The target is the GST C-terminal domain of the stringent starvation protein A homolog from Haemophilus ducreyi.

Target sequence: YPVLRGKSRLTMHRIEQDWYSLIDIVNKNPESKEAKKALSQLREEMLALGSVFAATSYFMSDEFSLVDCYIAPLLWRMHNLGVQFTGAGGKAIKAYMTKVFQRDSFSQSIGGSAPKHL

The site is mostly helical and mixes charged and hydrophobic side chains. The binder is an antibody Fv.

Starting sequences: VH: EVQLLESGGGLVQPGGSLRLSCAASGFTFSSTAMSWVRQAPGKGLEWVSSISLSGGVTYYADSVKGRFTISRDNSKNTLYLQMNSLRAEDTAVYYCARRLTLLSRFFNQKPVWGQGTTVTVSS VL: QAVLTQPASLSASPGASASLTCTLRSGINVGIKDIYWYQQKPGSPPQYLLRYISDSDKQQGSGVPSRFSGSKDASANAGILLISGLQSEDEADYYCMINHNTDEVFGGGTKLTVL

Computed backbone of the complex, before any changes:
């Protein structure tokens, strides 16, 4: 389980480097061609992870963990930016988002009630 | 067995055009980002272009921007490279490859390369 | 300054070990990069050897012997390909690659000669 802990830290770091950097591009100029490309790439990669989101109750685990604290706010931001999660992969992601966004700790962090349906 | 098979190479004059194709089999092509990599005679490997799963996001090396267009047809499991305004320095073996990203780590994917197709740009 | 730098050549004896370096440009932290390694023999396409980011997160290519391994030298900002028990068939060109920003970036390659 030291190996599992090490993989968790690398996964969170990679999420920050690879995916949150794309959000930073969007925040710099939301109407740019670059921002639209970044959002499209994020959407495609999240949808491709549909089977990963479906396999366990939380991201890569049946227990809520620190990794969910990285992936859930990313998905929340994409939702607020108008990203639509469609298809079978989208169904799994929306189920995850509904479950995680309704947690008391997450709802308090975003200053209100999470959406009931996504 | 995972396979990538390039085609469409040949001899072309400077300023001409070629379209390369890459037939993919043995994996879920529509869930895999793809790249073109080239190698000039006696030289090292040079990344040319990459394309996202759907084809909606493309990337190019500075040396080919505006001249090359990468595309894919997921219904045919085929990757393409349209090469226009060809120059002598584009002479190379062109390889089709699976692009490795953070996404590929969640699926434990490995790099796969084709055998290459030769493009010669000469008067 | 190149994104990845590899020595042009390296020689080693059969049965010895070779340590091939792939140095990243200042400002790119080797600690957070997957380092991909490829072997290419004359007249053949490149063959995937392995990927390394840490001892807990690495991948061996299909059919690649365990005498090929990856590591990093953080003080030199370099990825390392270690080949132990060198055999004559290990004579080849070796390339490292990283994803950097939106690009795939290859090193210039190292020609390994087994004497």

Binder residues are marked HC (heavy chain) or LC (light chain), and unmarked residues are the target's. Numbering is sequential along each chain. All structures and binding outcomes here are computed rather than measured. Each design is made from, and compared with, the best so far, called the incumbent.

Problem 1. HC F107, in CDR-H3, rests against A48 and L49. Is HC F107L expected to increase affinity?

Solution. Yes, a large increase is expected, and this design becomes the incumbent. Leucine keeps only the L49 contact, which suggests that a smaller hydrophobic side chain fits this helix better than a ring.

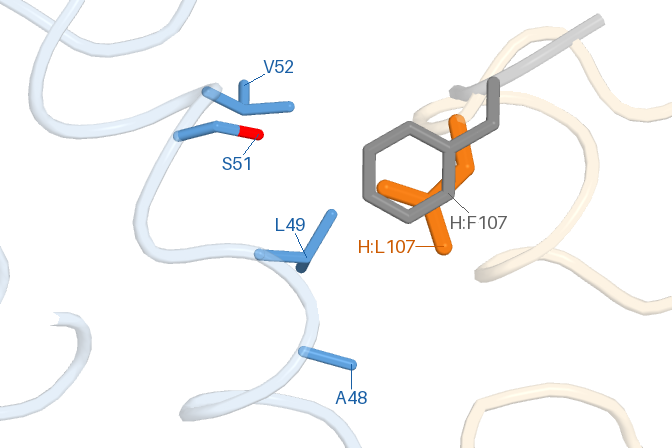
HC F107L near A48, L49 and V52, with the old side chain gray, the new one orange and target residues blue. In every panel, a dashed line is a polar contact in that particular model; the text counts only contacts that most of the models share.

Problem 2. LC I32, in CDR-L1, lies against H13. With LC I32N, would the antibody become a poorer binder?

Solution. No, it is predicted to be about as good, and the incumbent stays. Asparagine also meets H13, so this contact apparently needs no hydrophobic side chain.

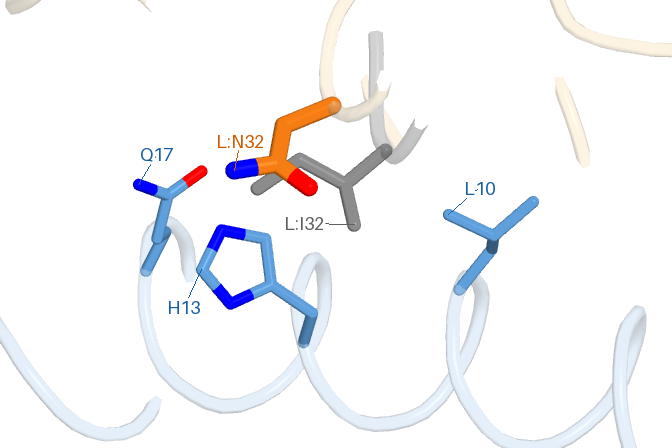
LC I32N near L10, H13 and Q17.

Problem 3. In CDR-H2, HC S52 touches Q41, HC L53 touches E45, and HC S54 hydrogen-bonds to E44 through backbone and side chain. Do HC S52K, HC L53V and HC S54D together hurt binding?

Solution. Yes, predicted binding suffers badly. No reliable pose emerges, so the new contacts are unknown. Aspartate might repel E44, but no mutation can be blamed individually.

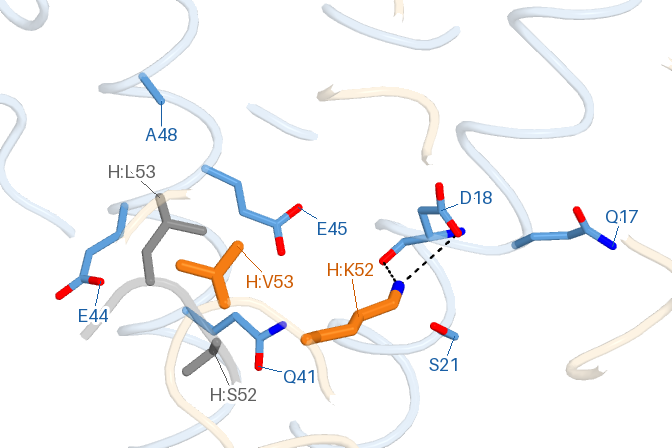
HC S52K and HC L53V near Q41, E44 and E45.

Problem 4. HC G56, in CDR-H2, grazes K37, while HC L100, in CDR-H3, has no lasting target contact. After HC G56Q and HC L100Q, does binding go down?

Solution. No, predicted binding goes up, and both mutations are carried forward. HC Q56 hydrogen-bonds to S40, HC Q100 stays uninvolved, and HC F106 loses L49. The added bond is a plausible cause, though neither mutation is tested alone.

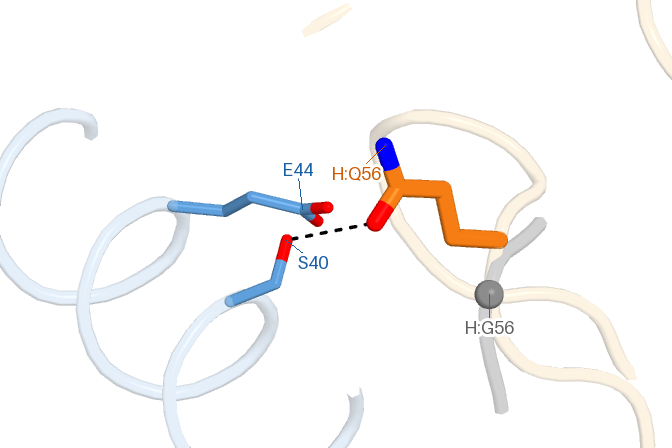
HC G56Q near S40 and E44.

Problem 5. HC L107 sits against L49. Can you say whether HC L107F raises binding?

Solution. It doesn't; it lowers predicted binding sharply, so leucine stays. The ring reaches both A48 and L49, while LC I53 loses L10 and LC R51 approaches the similarly charged R14. Accommodating the ring may unsettle other parts of the interface.

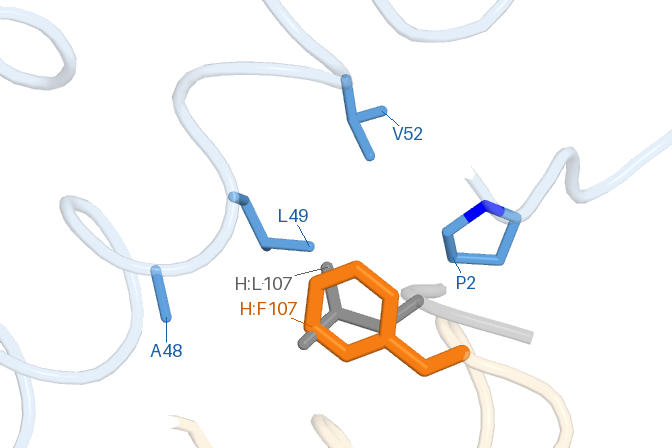
HC L107F near A48, L49 and V52.

Problem 6. HC L102, in CDR-H3, nestles among R14, I15, D18 and W19. HC L102F makes the binder weaker: true or false?

Solution. True, it is predicted to be weaker. Phenylalanine touches the same residues, but HC F106 trades T11 for L49, and HC L107 loses L49. The extra bulk probably disturbs the loop's packing.

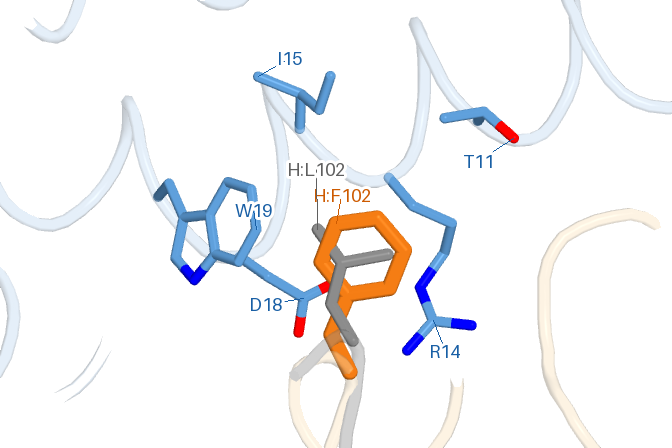
HC L102F among R14, I15, D18 and W19.

Problem 7. HC Q100 has no stable contact, HC R105 lies near the positive R14, and HC F106 touches T11, I15, W19, F59 and M60. Are the CDR-H3 mutations HC Q100L, HC R105E and HC F106L expected to increase affinity?

Solution. Yes, an increase is expected, and all three enter the incumbent. HC L106 meets W19, L49 and M60, while HC L100 and HC E105 have no steady partner. HC L102 gains a backbone hydrogen bond to D18, and the A48 contact passes from HC L103 to HC L107. Less repulsion from R14 and a better-seated loop could both contribute.

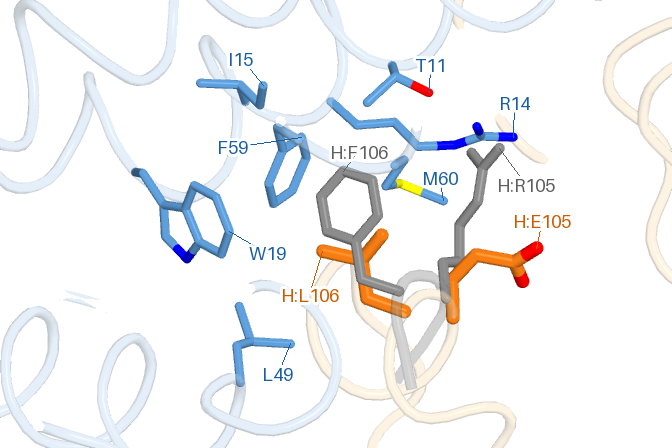
HC F106L and HC R105E near R14, W19, L49 and M60.

Problem 8. HC Y59, in CDR-H2, hydrogen-bonds to Q41. In CDR-H3, HC L102 contacts R14, I15, D18 and W19, and HC L103 contacts E45 and L49. Suppose HC Y59N, HC L102F and HC L103R were present. Would the binder be poorer?

Solution. Yes, it is predicted to be much poorer. HC N59 loses Q41 and HC F102 loses I15, although HC R103 forms a salt bridge with E45. The losses seem to outweigh that bridge, and HC L102F is already unfavorable alone.

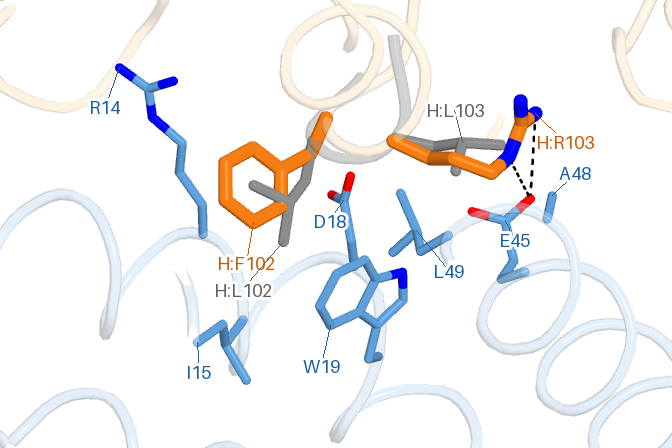
HC L102F and HC L103R near D18, W19, E45 and L49.

Problem 9. HC L53 makes a backbone hydrogen bond to E44. Does HC L53H hurt binding?

Solution. Yes, it greatly hurts modelled binding. Histidine leans on E44, but the backbone bond disappears, as does the one from HC S54. A side-chain change can alter backbone geometry, and here it probably spoils the loop's hold on the carboxylate.

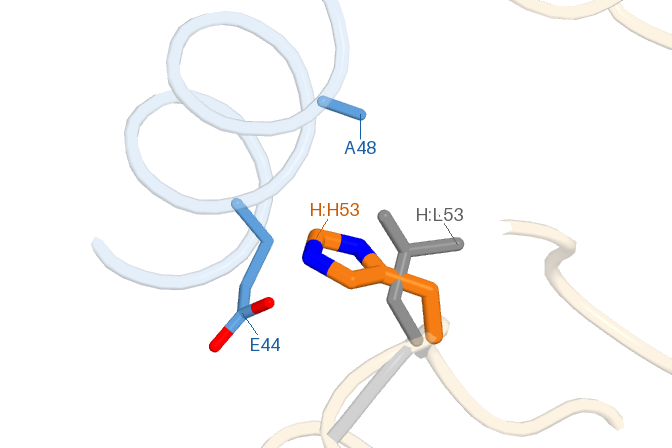
HC L53H near E44 and A48, with the old binder laid onto the new pose.

Problem 10. LC I32 still touches H13. After LC I32N in the present incumbent, does binding go down?

Solution. No, predicted binding stays level, and isoleucine is retained. Asparagine only brushes Q17, whose hydrogen bond switches from LC K33 to LC D34. This loop seems able to exchange contacts at little cost.

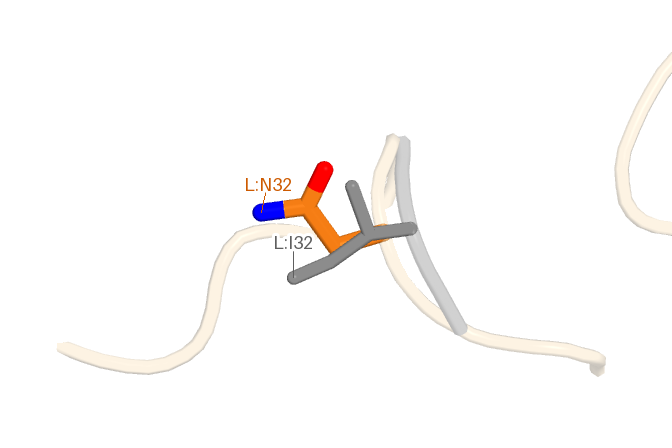
LC I32N, with the old binder laid onto the new pose and no target residue close enough to draw.

Problem 11. HC L102 lies against R14, I15, D18 and W19, with a backbone bond to D18. Can you say whether HC L102R raises binding?

Solution. It doesn't; computed binding falls steeply. Arginine makes a salt bridge with D18 and a backbone bond to R14, but gives up I15 and W19. HC L103, HC L106 and HC L107 also lose contacts. A charge pair seems a poor substitute for hydrophobic packing here.

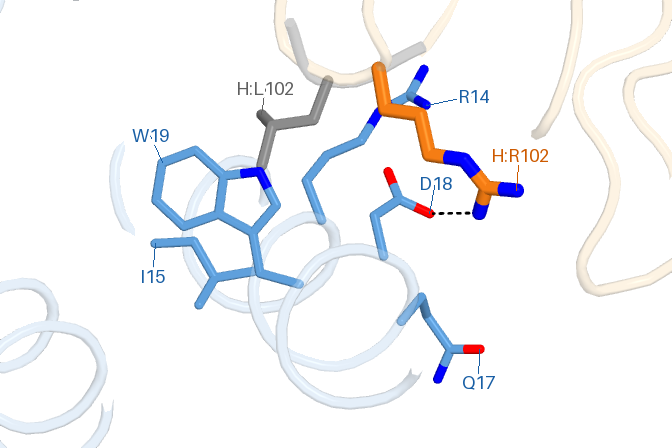
HC L102R among R14, I15, D18 and W19.

Problem 12. HC L103 rests on E45 and L49. HC L103V weakens the binder: true or false?

Solution. True, it is predicted to be far weaker. Valine keeps both partners, so its own contacts do not explain the drop. Elsewhere, HC Y59 loses Q41, HC L107 loses A48 and LC K33 loses Q17. The shorter, beta-branched side chain may change how the antibody sits.

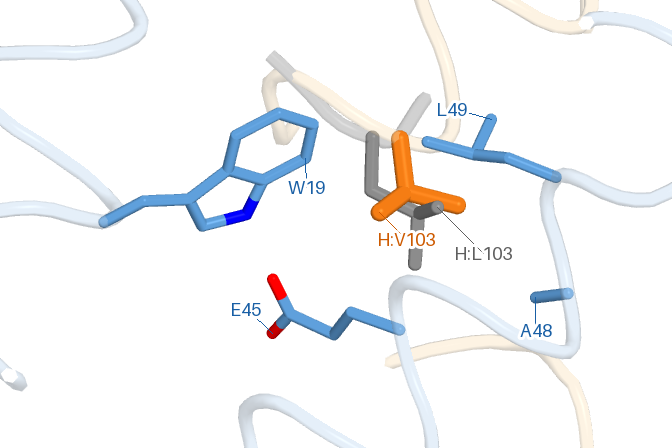
HC L103V near E45, A48 and L49.

Problem 13. HC S52 and HC S54 hydrogen-bond to E44, while LC G31, in CDR-L1, has no regular contact. Are HC S52N, HC S54I and LC G31A expected to increase affinity?

Solution. No; a large decrease is expected. HC N52 still bonds to E44, but HC I54 merely touches it, and LC A31 remains unengaged. Losing the backbone and hydroxyl bonds of HC S54 is a likely cause, though this design does not isolate it.

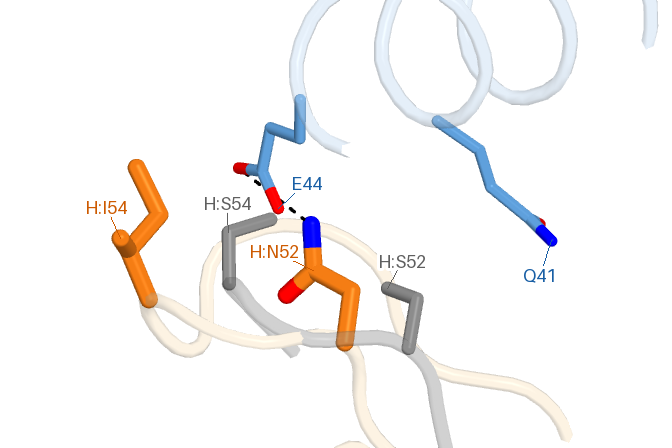
HC S52N and HC S54I near Q41 and E44.

Problem 14. HC S52 bonds to E44, HC L102 sits among R14, I15, D18 and W19, and LC I32 touches H13. Suppose HC S52R, HC L102R and LC I32S were present. Would the binder be poorer?

Solution. Yes, it is modelled as far poorer. The pose shifts, with HC R52 and HC R102 forming salt bridges to E45 and D18 respectively, and LC S32 just skimming H13. The CDR-H2 bonds to E44 vanish, and the new bridges apparently cannot compensate. HC L102R is also very unfavorable alone.

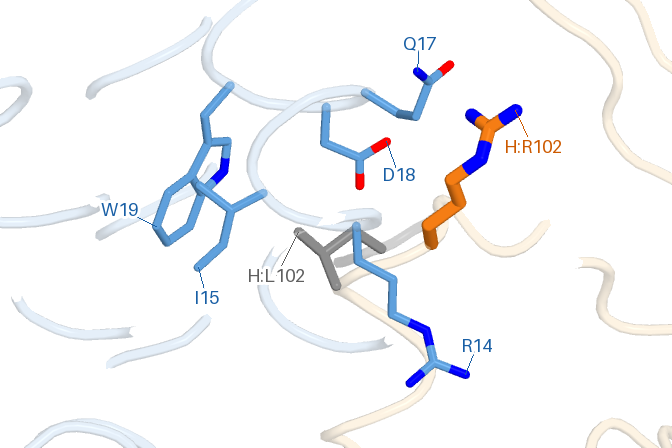
HC L102R near R14, Q17 and D18.

Problem 15. HC L102 contacts R14, I15, D18 and W19, HC L107 contacts A48 and L49, and framework residue LC R51 lies near R14. After HC L102V, HC L107K and LC R51E, does binding go down?

Solution. Yes, predicted binding goes down. In a shifted pose, LC E51 forms a salt bridge with R14, HC V102 trades D18 for L49, and HC K107 finds no stable partner. The disturbance to CDR-H3 probably outweighs the better charge pairing.

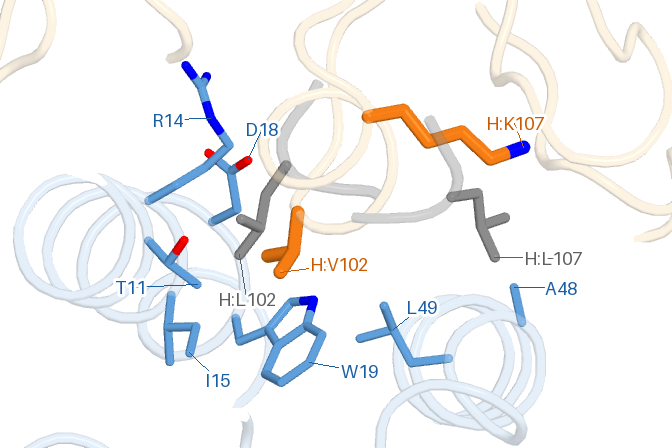
HC L102V and HC L107K near R14, W19, A48 and L49.

The best design overall is that of Problem 7, predicted to bind far better than the start. It carries HC G56Q, HC R105E, HC F106L and HC F107L, with HC position 100 back at leucine.

Final sequences: VH: EVQLLESGGGLVQPGGSLRLSCAASGFTFSSTAMSWVRQAPGKGLEWVSSISLSGQVTYYADSVKGRFTISRDNSKNTLYLQMNSLRAEDTAVYYCARRLTLLSELLNQKPVWGQGTTVTVSS VL: QAVLTQPASLSASPGASASLTCTLRSGINVGIKDIYWYQQKPGSPPQYLLRYISDSDKQQGSGVPSRFSGSKDASANAGILLISGLQSEDEADYYCMINHNTDEVFGGGTKLTVL

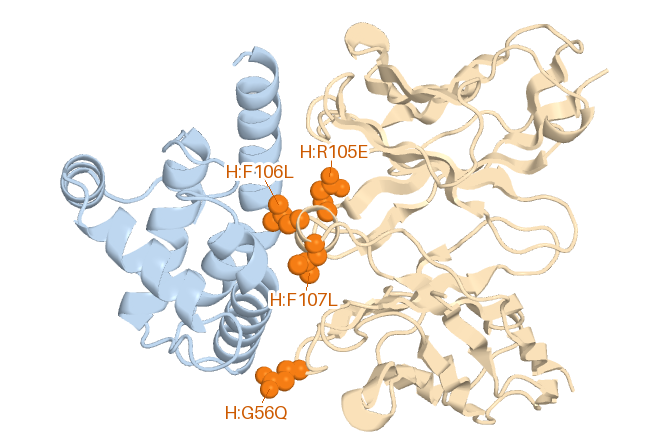
The final complex, with the target pale blue, the binder pale orange and side chains that differ from the start as orange spheres.

The predictions favor a CDR-H3 with leucines at HC positions 102, 103, 106 and 107, covering the hydrophobic surface of I15, W19, A48, L49 and M60. Single mutations support leucine over phenylalanine at HC 102 and 107, over arginine at HC 102, and over valine at HC 103.

They also favor a CDR-H2 that hydrogen-bonds to E44 through HC S52, HC L53 and HC S54, with polar side chains at HC 56 and 59 reaching S40 and Q41. Support for HC Q56, HC L106 and removing the positive charge at HC 105 comes only from combined mutations. In the final model, the acidic LC D34 and LC D57 pair with R14, while LC position 32 tolerates either isoleucine or asparagine.

The changes to avoid, on these predictions, are those that resize or charge the CDR-H3 leucines or break the hydrogen bonds to E44, even when they offer a new salt bridge in return.